The target is a eukaryotic SET domain-containing protein.

Target sequence, possibly a single domain: MATPSNKTDIPLQRFPHLYIKVDTPKGRGVFATEIIPAKTVIEVCPVLVLGLDENKKHIEYTSLYHYTYNWPILDDFGKKQVAQAVILGLGSMFNHSNQNQNVVWERDPERLIITYKALRDIPVGEELCISYGSHLTFKDTDDAPDPMDPDEELEQLNSIQID

Starting nanobody, numbered sequentially along the chain: EVQLVESGGGLVQPGGSLRLSCVGSGRTLNRYLPGWYRQAPGQEPEFLARIISSYLTIYADSVKGRFTISRDLAKSTVYLQMDYLKPEDTAVYYCNAYYPKIGGDAWGQGTQVTVSS

The predicted pose of the binder on its target:
């Protein structure tokens, strides 16, 4: 299979032995049909970063909001902000479990991708689970002394378990 | 964080119906996925139903066809309509708010449902 030759080209990867279970108590979930060895790249997903106003005025009132990831951006004034990104791939379907996390993920804000890797061996039939306590810490709110709105509370809860 | 208060529990005869309500405050209902669980004494909590979206609702096999979850966004209220109740439906019923973005839950304090003749 040909590998892209341009440095800006992004090779796609997806581990093929996965399925979606549609009726878990958390909704849809992704499960392994074969063992996935530790460090396997499960999927490289492009992302679509949503505008701050777009999210605040519209996306937050839709089902899509539940499946967006926090995404670091710089606003028009050069200040760091947290936007929301839609993951175009299976990554939006991974459920969260601090206790049973078996998938790690990393944002690449410059290439607008997110990469998922197996944290450990994942047995046949096990659900692929992430944890939001990975890299991103948003506990520093020095620039926002006003009362926190519900979205900011949820985003701070997302960052509590960063390790 | 959402605060959930259940109501509508009580004593009902086998074959009867009951409607539970769960009022949420502190967050609008569209910011979490509402669901219902129950727990009988000495047993693990059992998932019953969850609204995932306007087009997808999940039910446990044990209650499919008898229970219906619904919501009223304007009132921040989630309902569980329970029909054809059986003695084995006796349990404390809990309203649940699931936050997919963080994998967290919030729980109500529960309401007792007793199905007995």
């Amino acid at each position: 299979m040909a590998t892209p030759s341009n440095k800006t080209d992004i090779p796609l990867q997806r581990f093929p032995h996965l399925y979606i279970k549609v009726d878990t108590p958390k909704g849809r979930g992704v499960f392994a049909t074969e063992i996935i060895p530790a460090k396997t790249v499960i999927e490289v997903c492009p992302v679509l970063v949503l505008g701050l106003d777009e999210n605040k005025k519209h996306i937050e009132y839709t089902s899509l909001y539940h499946y967006t990831y926090n995404w670091p951006i710089l606003d028009d004034f050069g200040k760091k902000q947290v936007a929301q990104a839609v993951i175009l791939g299976l990554g939006s379907m991974f459920n969260h479990s601090n206790q049973n996390q078996n998938v790690v993920w990393e944002r690449d804000p410059e290439r607008l991708i997110i990469t998922y890797k197996a944290l450990r061996d994942i047995p046949v039939g096990e659900e692929l689970c992430i944890s939001y306590g990975s890299h991103l810490t948003f506990k520093d709110t020095d620039d926002a002394p006003d009362p926190m709105d519900p979205d900011e509370e949820l985003e701070q809860l997302n960052s509590i378990q960063i390790d | 964080e959402v605060q959930l208060v259940e109501s509508g529990g009580g004593l009902v005869q086998p074959g009867g119906s009951l409607r539970l309500s769960c009022v949420g405050s502190g967050r609008t209902l569209n910011r979490y996925l509402p669901g219902w669980y129950r727990q009988a004494p000495g047993q693990e909590p059992e998932f019953l139903a969850r609204i995932i979206s306007s087009y997808l609702t999940i039910y446990a096999d044990s209650v499919k066809g008898r229970f219906t979850i619904s919501r009223d966004l304007a009132k921040s209220t989630v309902y569980l309509q329970m029909d054809y109740l059986k003695p084995e439906d006796t349990a404390v019923y809990y309203c649940n708010a699931y936050y997919p973005k963080i994998g967290g839950d919030a729980w109500g304090q529960g309401t007792q449902v007793t199905v007995s003749s």

All structures and changes in binding described here are computed predictions, not measurements.

The first variant makes the change Thr28Ser in the binder's CDR1, where the threonine has no lasting contact with the target. Predicted binding stays about where it is. Serine makes no lasting contact either, so the missing methyl group probably matters little. The starting design remains the running best.

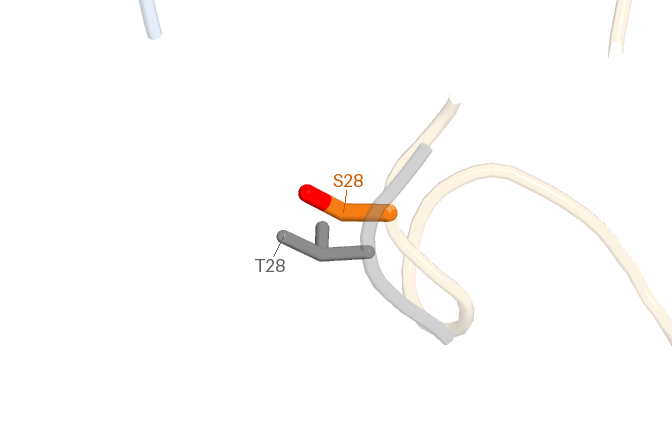
Thr28Ser, with the old side chain in gray and the new in orange; target residues, blue in these close-ups, are too distant to appear here. Each close-up shows one of several predicted models, with close polar atoms joined by dashes; a bond that most other predictions lack is treated as absent in the text.

Tyr99Phe+Gly103Asp alters the binder's CDR3, where Tyr99 has no steady contact and Gly103 only grazes target His96. The modelled interaction gains strength over the running best. Asp103 forms a salt bridge with target Lys26, packs against His96 and Ser97, and hydrogen-bonds to the Asn98 backbone. The pose shifts, and binder Ile102 also reaches that backbone. An acid beside a lysine is a plausible source of the gain, and Phe99 makes no steady contact, but neither change is tested alone. Both are carried forward.

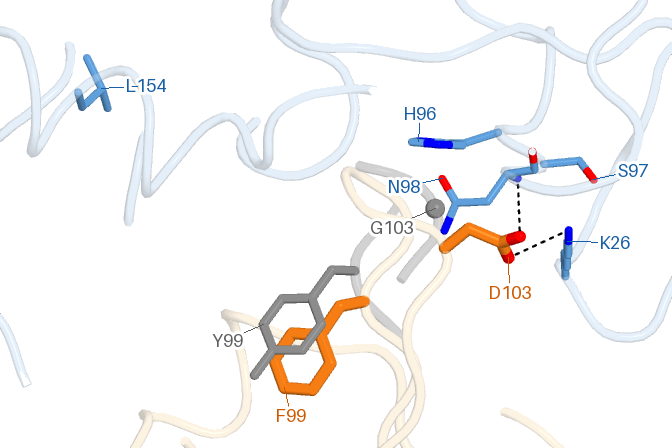
Tyr99Phe+Gly103Asp, with target Lys26, His96, Ser97, Asn98 and Leu154.

Next comes Ile52Lys+Asp103Asn. The binder's Ile52, in CDR2, rests against target Gly27, while Asp103 holds the salt bridge to Lys26. Predicted binding is greatly diminished, and the model finds no reliable pose. Asparagine removes the charge that pairs with Lys26, and lysine brings a positive charge into the same neighborhood. Either could be responsible, and both are dropped.

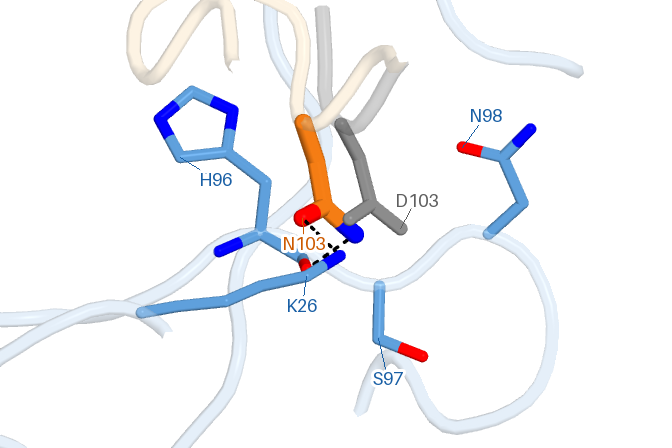
Asp103Asn, with target Lys26, His96, Ser97 and Asn98.

Ile52Phe+Tyr98Thr replaces the binder's isoleucine on target Gly27 and its CDR3 tyrosine, which lies against target Lys26. With these changes applied, binding is expected to be much reduced. No dependable complex emerges. Phenylalanine may crowd the target's loop, and threonine may be too short to cover the lysine, but their effects cannot be separated. The running best stands.

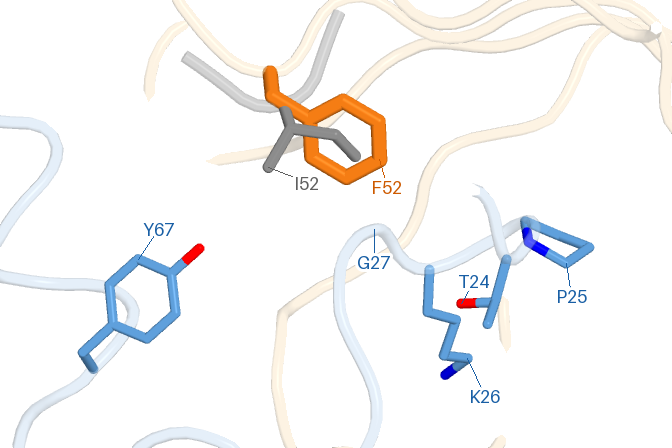
Ile52Phe, with target Thr24, Pro25, Lys26, Gly27 and Tyr67.

In Arg50Met+Asp103Glu, the binder gives up a CDR2 arginine that hydrogen-bonds to the backbone of target Pro25, and lengthens the acid paired with Lys26. The computed result is far weaker binding, with no trustworthy pose. Methionine's side chain cannot donate that hydrogen bond, and glutamate, though still negative, may overshoot the space aspartate fits. Either might explain the loss, and neither is kept.

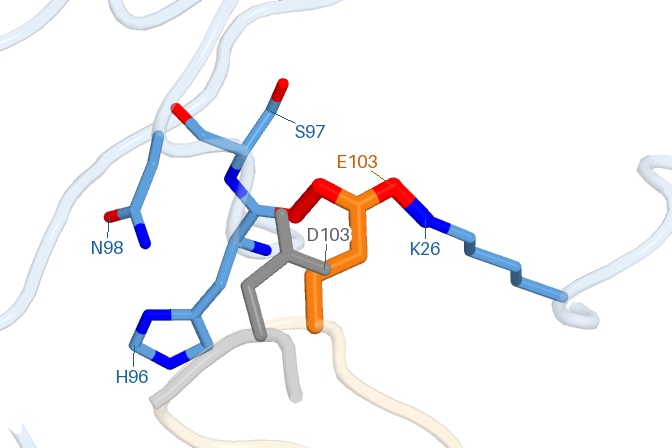
Asp103Glu, with target Lys26, His96, Ser97 and Asn98.

Tyr98Trp enlarges the binder's ring that lies against target Lys26. Predicted binding moves sharply downward, and the binder cannot be placed with confidence. Because this change comes alone, it shows that being aromatic is not enough here. The larger indole probably fits poorly, so tyrosine stays.

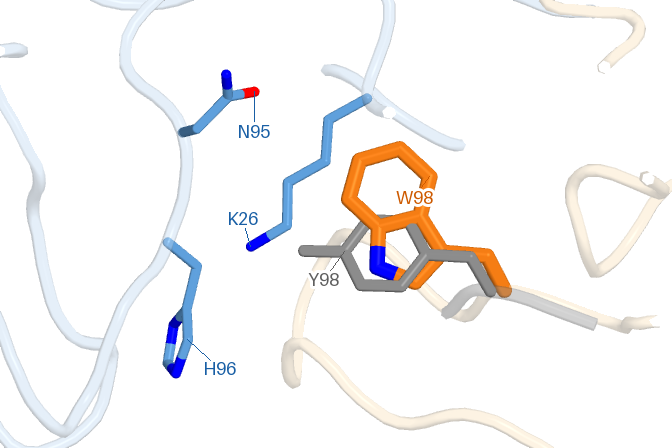
Tyr98Trp, with target Lys26, Asn95 and His96.

Lys101Tyr changes a well-connected CDR3 residue. The binder's lysine hydrogen-bonds to target Thr68 and to the backbones of Tyr65 and Thr68, packs against His66 and Pro150, and bonds to His96 through its own backbone. Modelled binding goes down steeply, leaving no credible pose. A rigid ring presumably cannot follow the path of a flexible chain whose amine reaches several oxygen atoms. Lysine is retained.

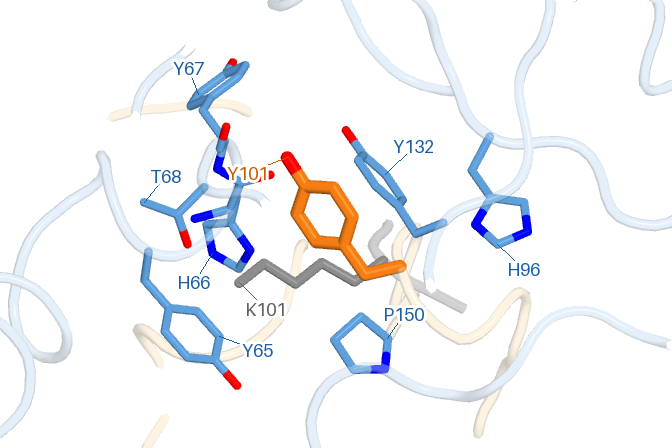
Lys101Tyr laid onto the earlier design's pose, with target Tyr65, His66, Tyr67, Thr68, His96, Tyr132 and Pro150.

Ile52Thr puts a smaller, polar side chain where the binder's isoleucine meets target Gly27. The predicted interaction loses much of its strength against the running best, and no convincing pose is found. Glycine leaves the target's backbone exposed for close packing. Since lysine and phenylalanine also appear in much poorer variants, this spot likely needs both the shape and the nonpolar surface of isoleucine, which stays.

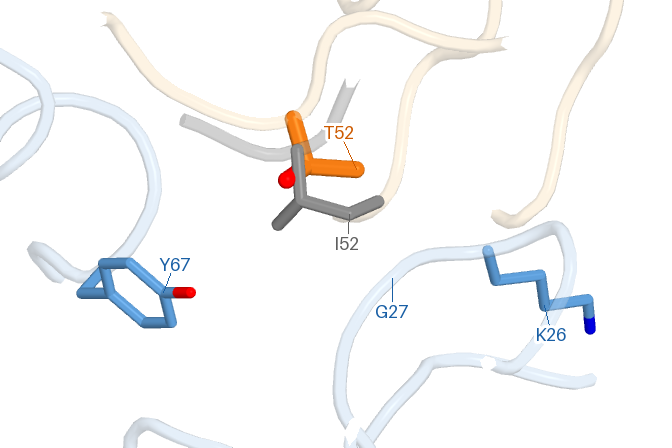
Ile52Thr, with target Lys26, Gly27 and Tyr67.

The next variant is Pro100Arg, at a binder CDR3 position where proline packs against target His66. Binding is predicted to be enhanced. The arginine hydrogen-bonds to the backbones of target His66, Ser92 and Phe94, bonds to Asn95, and lies against Tyr67. Its long chain and guanidinium group appear to reach a cluster of acceptors that proline cannot use. Backbone carbonyls can thus be good partners for arginine, even without a salt bridge. This variant becomes the running best.

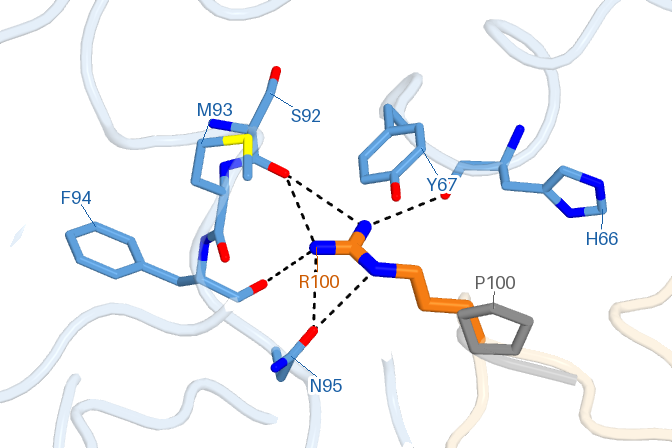
Pro100Arg, with target His66, Tyr67, Ser92, Met93, Phe94 and Asn95.

Lys101Thr+Asp103Gly shortens two binder residues: the lysine bonded to target Tyr65, Thr68 and His96, and the aspartate paired with Lys26. With both applied, expected binding is reduced. Thr101 packs against Tyr65 and His66 but makes none of the lysine's hydrogen bonds, while Gly103 merely brushes His96 and Tyr132. Binder Ile102 also loses its bond to target Asn98. The missing polar contacts likely explain the decline, though each change's share is unknown. Neither is carried forward.

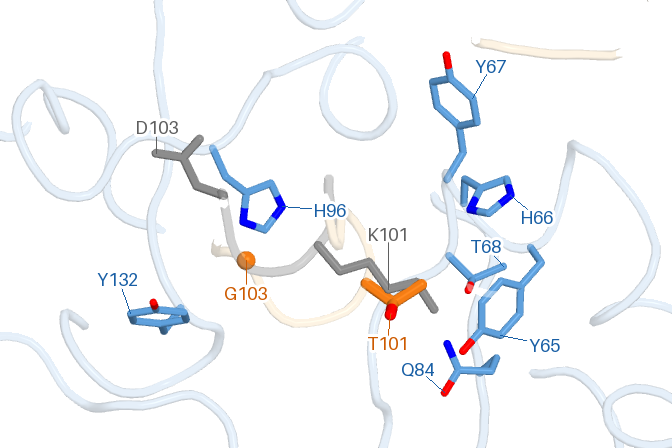
Lys101Thr+Asp103Gly, with target Tyr65, His66, Tyr67, Thr68, Gln84, His96 and Tyr132.

Arg31Ile+Tyr98Met involves the binder's CDR1 arginine, which forms a salt bridge and a hydrogen bond with target Glu60 and packs against Tyr65, along with the tyrosine on Lys26. Computed binding is weaker. Ile31 still meets Tyr65 and gains a backbone bond to His66, and Met98 still meets Lys26. However, the salt bridge is gone, and binder Asn30 loses its bonds to Glu60 and His66. New packing by binder Phe99 apparently does not compensate. Losing the hold on Glu60 is a plausible cause, but methionine may contribute too. The variant is set aside.

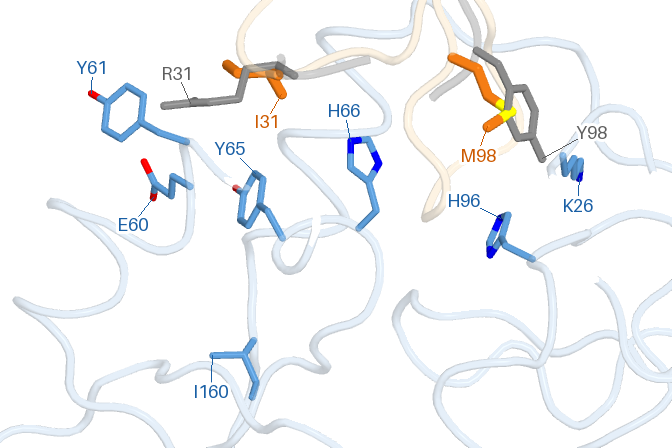
Arg31Ile+Tyr98Met, with target Lys26, Glu60, Tyr61, Tyr65, His66, His96 and Ile160.

Tyr32Thr+Tyr98Asp removes two binder rings, one in CDR1 that skims target His66 and the one covering Lys26. The direction of predicted binding is steeply downward. Asp98 does form a salt bridge with Lys26, and Thr32 still skims His66, but binder Asn30 loses its hydrogen bonds and Arg100 lets go of target Asn95. The rings may help support the binding loops, and Lys26 already has an acidic partner in Asp103. An added salt bridge does not guarantee a better design, and the running best is unchanged.

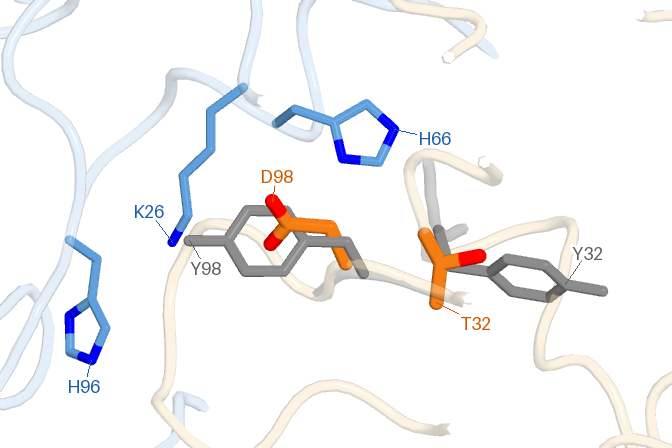
Tyr32Thr+Tyr98Asp, with target Lys26, His66 and His96.

Arg31Tyr+Ile52Lys changes the binder's partners for target Glu60 and Gly27. Predicted binding falls a long way, and no pose is well supported. Tyrosine cannot replace the charge pairing with Glu60, and lysine again occupies a position that seems to need isoleucine. The damage cannot be assigned to either alone, and both are discarded.

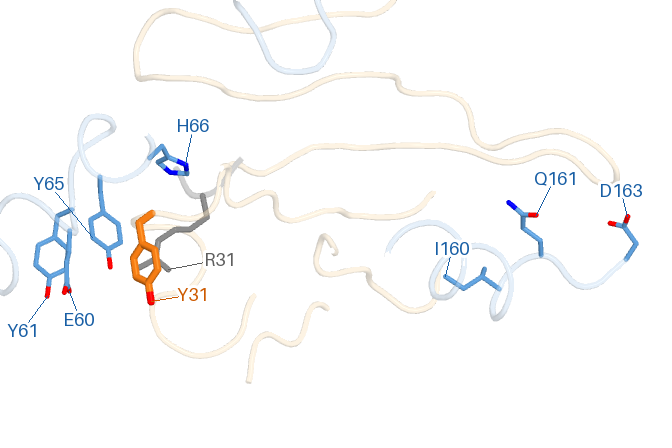
Arg31Tyr, with target Glu60, Tyr61, Tyr65, His66, Ile160, Gln161 and Asp163.

Leu33Phe enlarges a binder CDR1 side chain that packs against target His66. The modelled interaction loses strength against the running best. Phe33 still touches His66, but the pose shifts. Despite some new contacts, hydrogen bonds disappear between binder Asn30 and target Glu60, Lys101 and His96, and Ile102 and Asn98. With these neighbors, the ring seems to be accommodated at a cost elsewhere. The running best keeps leucine.

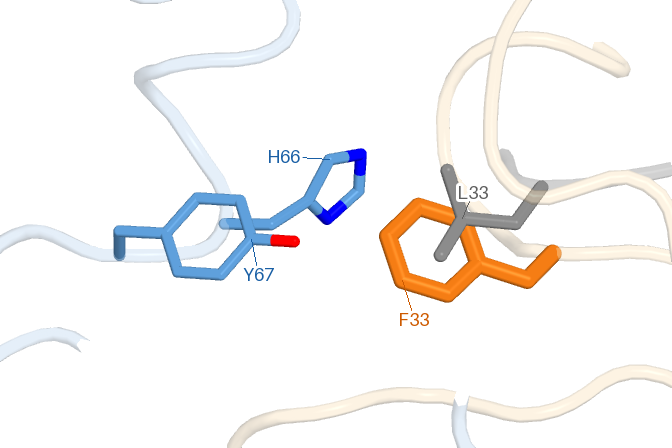
Leu33Phe, with target His66 and Tyr67.

Thr28Asn+Ser53Lys acts at the margins: binder Thr28 has no steady contact, and Ser53 in CDR2 only just reaches target Ser63. Binding is predicted to be strongly diminished, with no reliable placement of the binder. The earlier contacts do not explain this, although lysine may be too long for the space near Ser63. Neither change is kept.

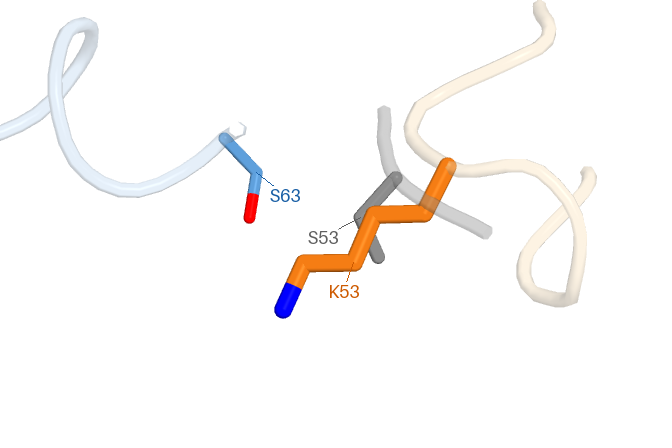
Ser53Lys, with target Ser63.

Leu33Phe+Gly104Ala combines the larger side chain against target His66 with a change at a binder CDR3 glycine that has no steady contact. With the pair applied, expected binding is enhanced. Phe33 now packs against both His66 and Tyr67, and the hydrogen bonds lost with Leu33Phe alone survive, though binder Lys101 no longer packs against target Thr68. Adding Gly104Ala therefore turns a predicted loss into a gain, even though alanine makes no steady contact. It may restrict the loop to a shape that suits the ring, but it is never tested alone. Both changes are carried forward.

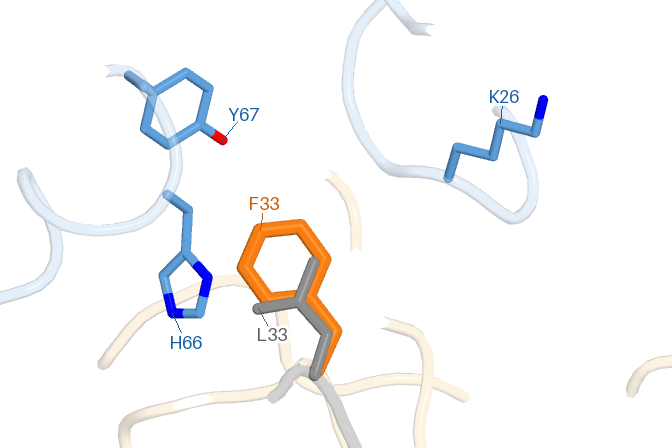
Leu33Phe in the variant with Gly104Ala, with target Lys26, His66 and Tyr67.

This variant is the best overall, carrying Leu33Phe+Tyr99Phe+Pro100Arg+Gly103Asp+Gly104Ala. Its predicted binding is far better than that of the starting design, and its modelled interface is moderately confident.

Final sequence: EVQLVESGGGLVQPGGSLRLSCVGSGRTLNRYFPGWYRQAPGQEPEFLARIISSYLTIYADSVKGRFTISRDLAKSTVYLQMDYLKPEDTAVYYCNAYFRKIDADAWGQGTQVTVSS

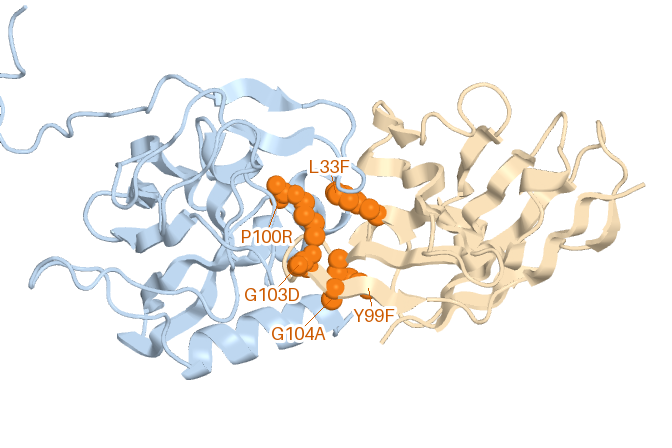
The final complex, with the target in pale blue, the binder in pale orange and the side chains that differ from the start as orange spheres.

For this target, the predictions favor a polar CDR3 with well-placed charges. Binder position 100 does best with arginine, reaching target Asn95 and the backbones of His66, Ser92 and Phe94. Position 101 favors a long, flexible lysine, bonded in the final model to target Thr68 and Gln84. Aspartate at 103 pairs with target Lys26, although its contribution is never isolated.

Around this center, the predictions favor close fit along the target's loop from Asp23 to Gly27: binder Tyr98 against Lys26, Ile52 against Gly27, and probably Arg50 bonded to the Pro25 backbone. In CDR1, the better designs keep Arg31 paired with target Glu60 and preserve the hydrogen bonds of Asn30. Phenylalanine at 33 is favored against target His66 and Tyr67 only when accompanied by Ala104.

The clearest things to avoid are threonine at 52, tryptophan at 98 and tyrosine at 101, each of which sharply lowers predicted binding by itself. Every other replacement tried at 31, 52, 98 or 101, and every replacement of Asp103, also belongs to a poorer variant, though always alongside a second change.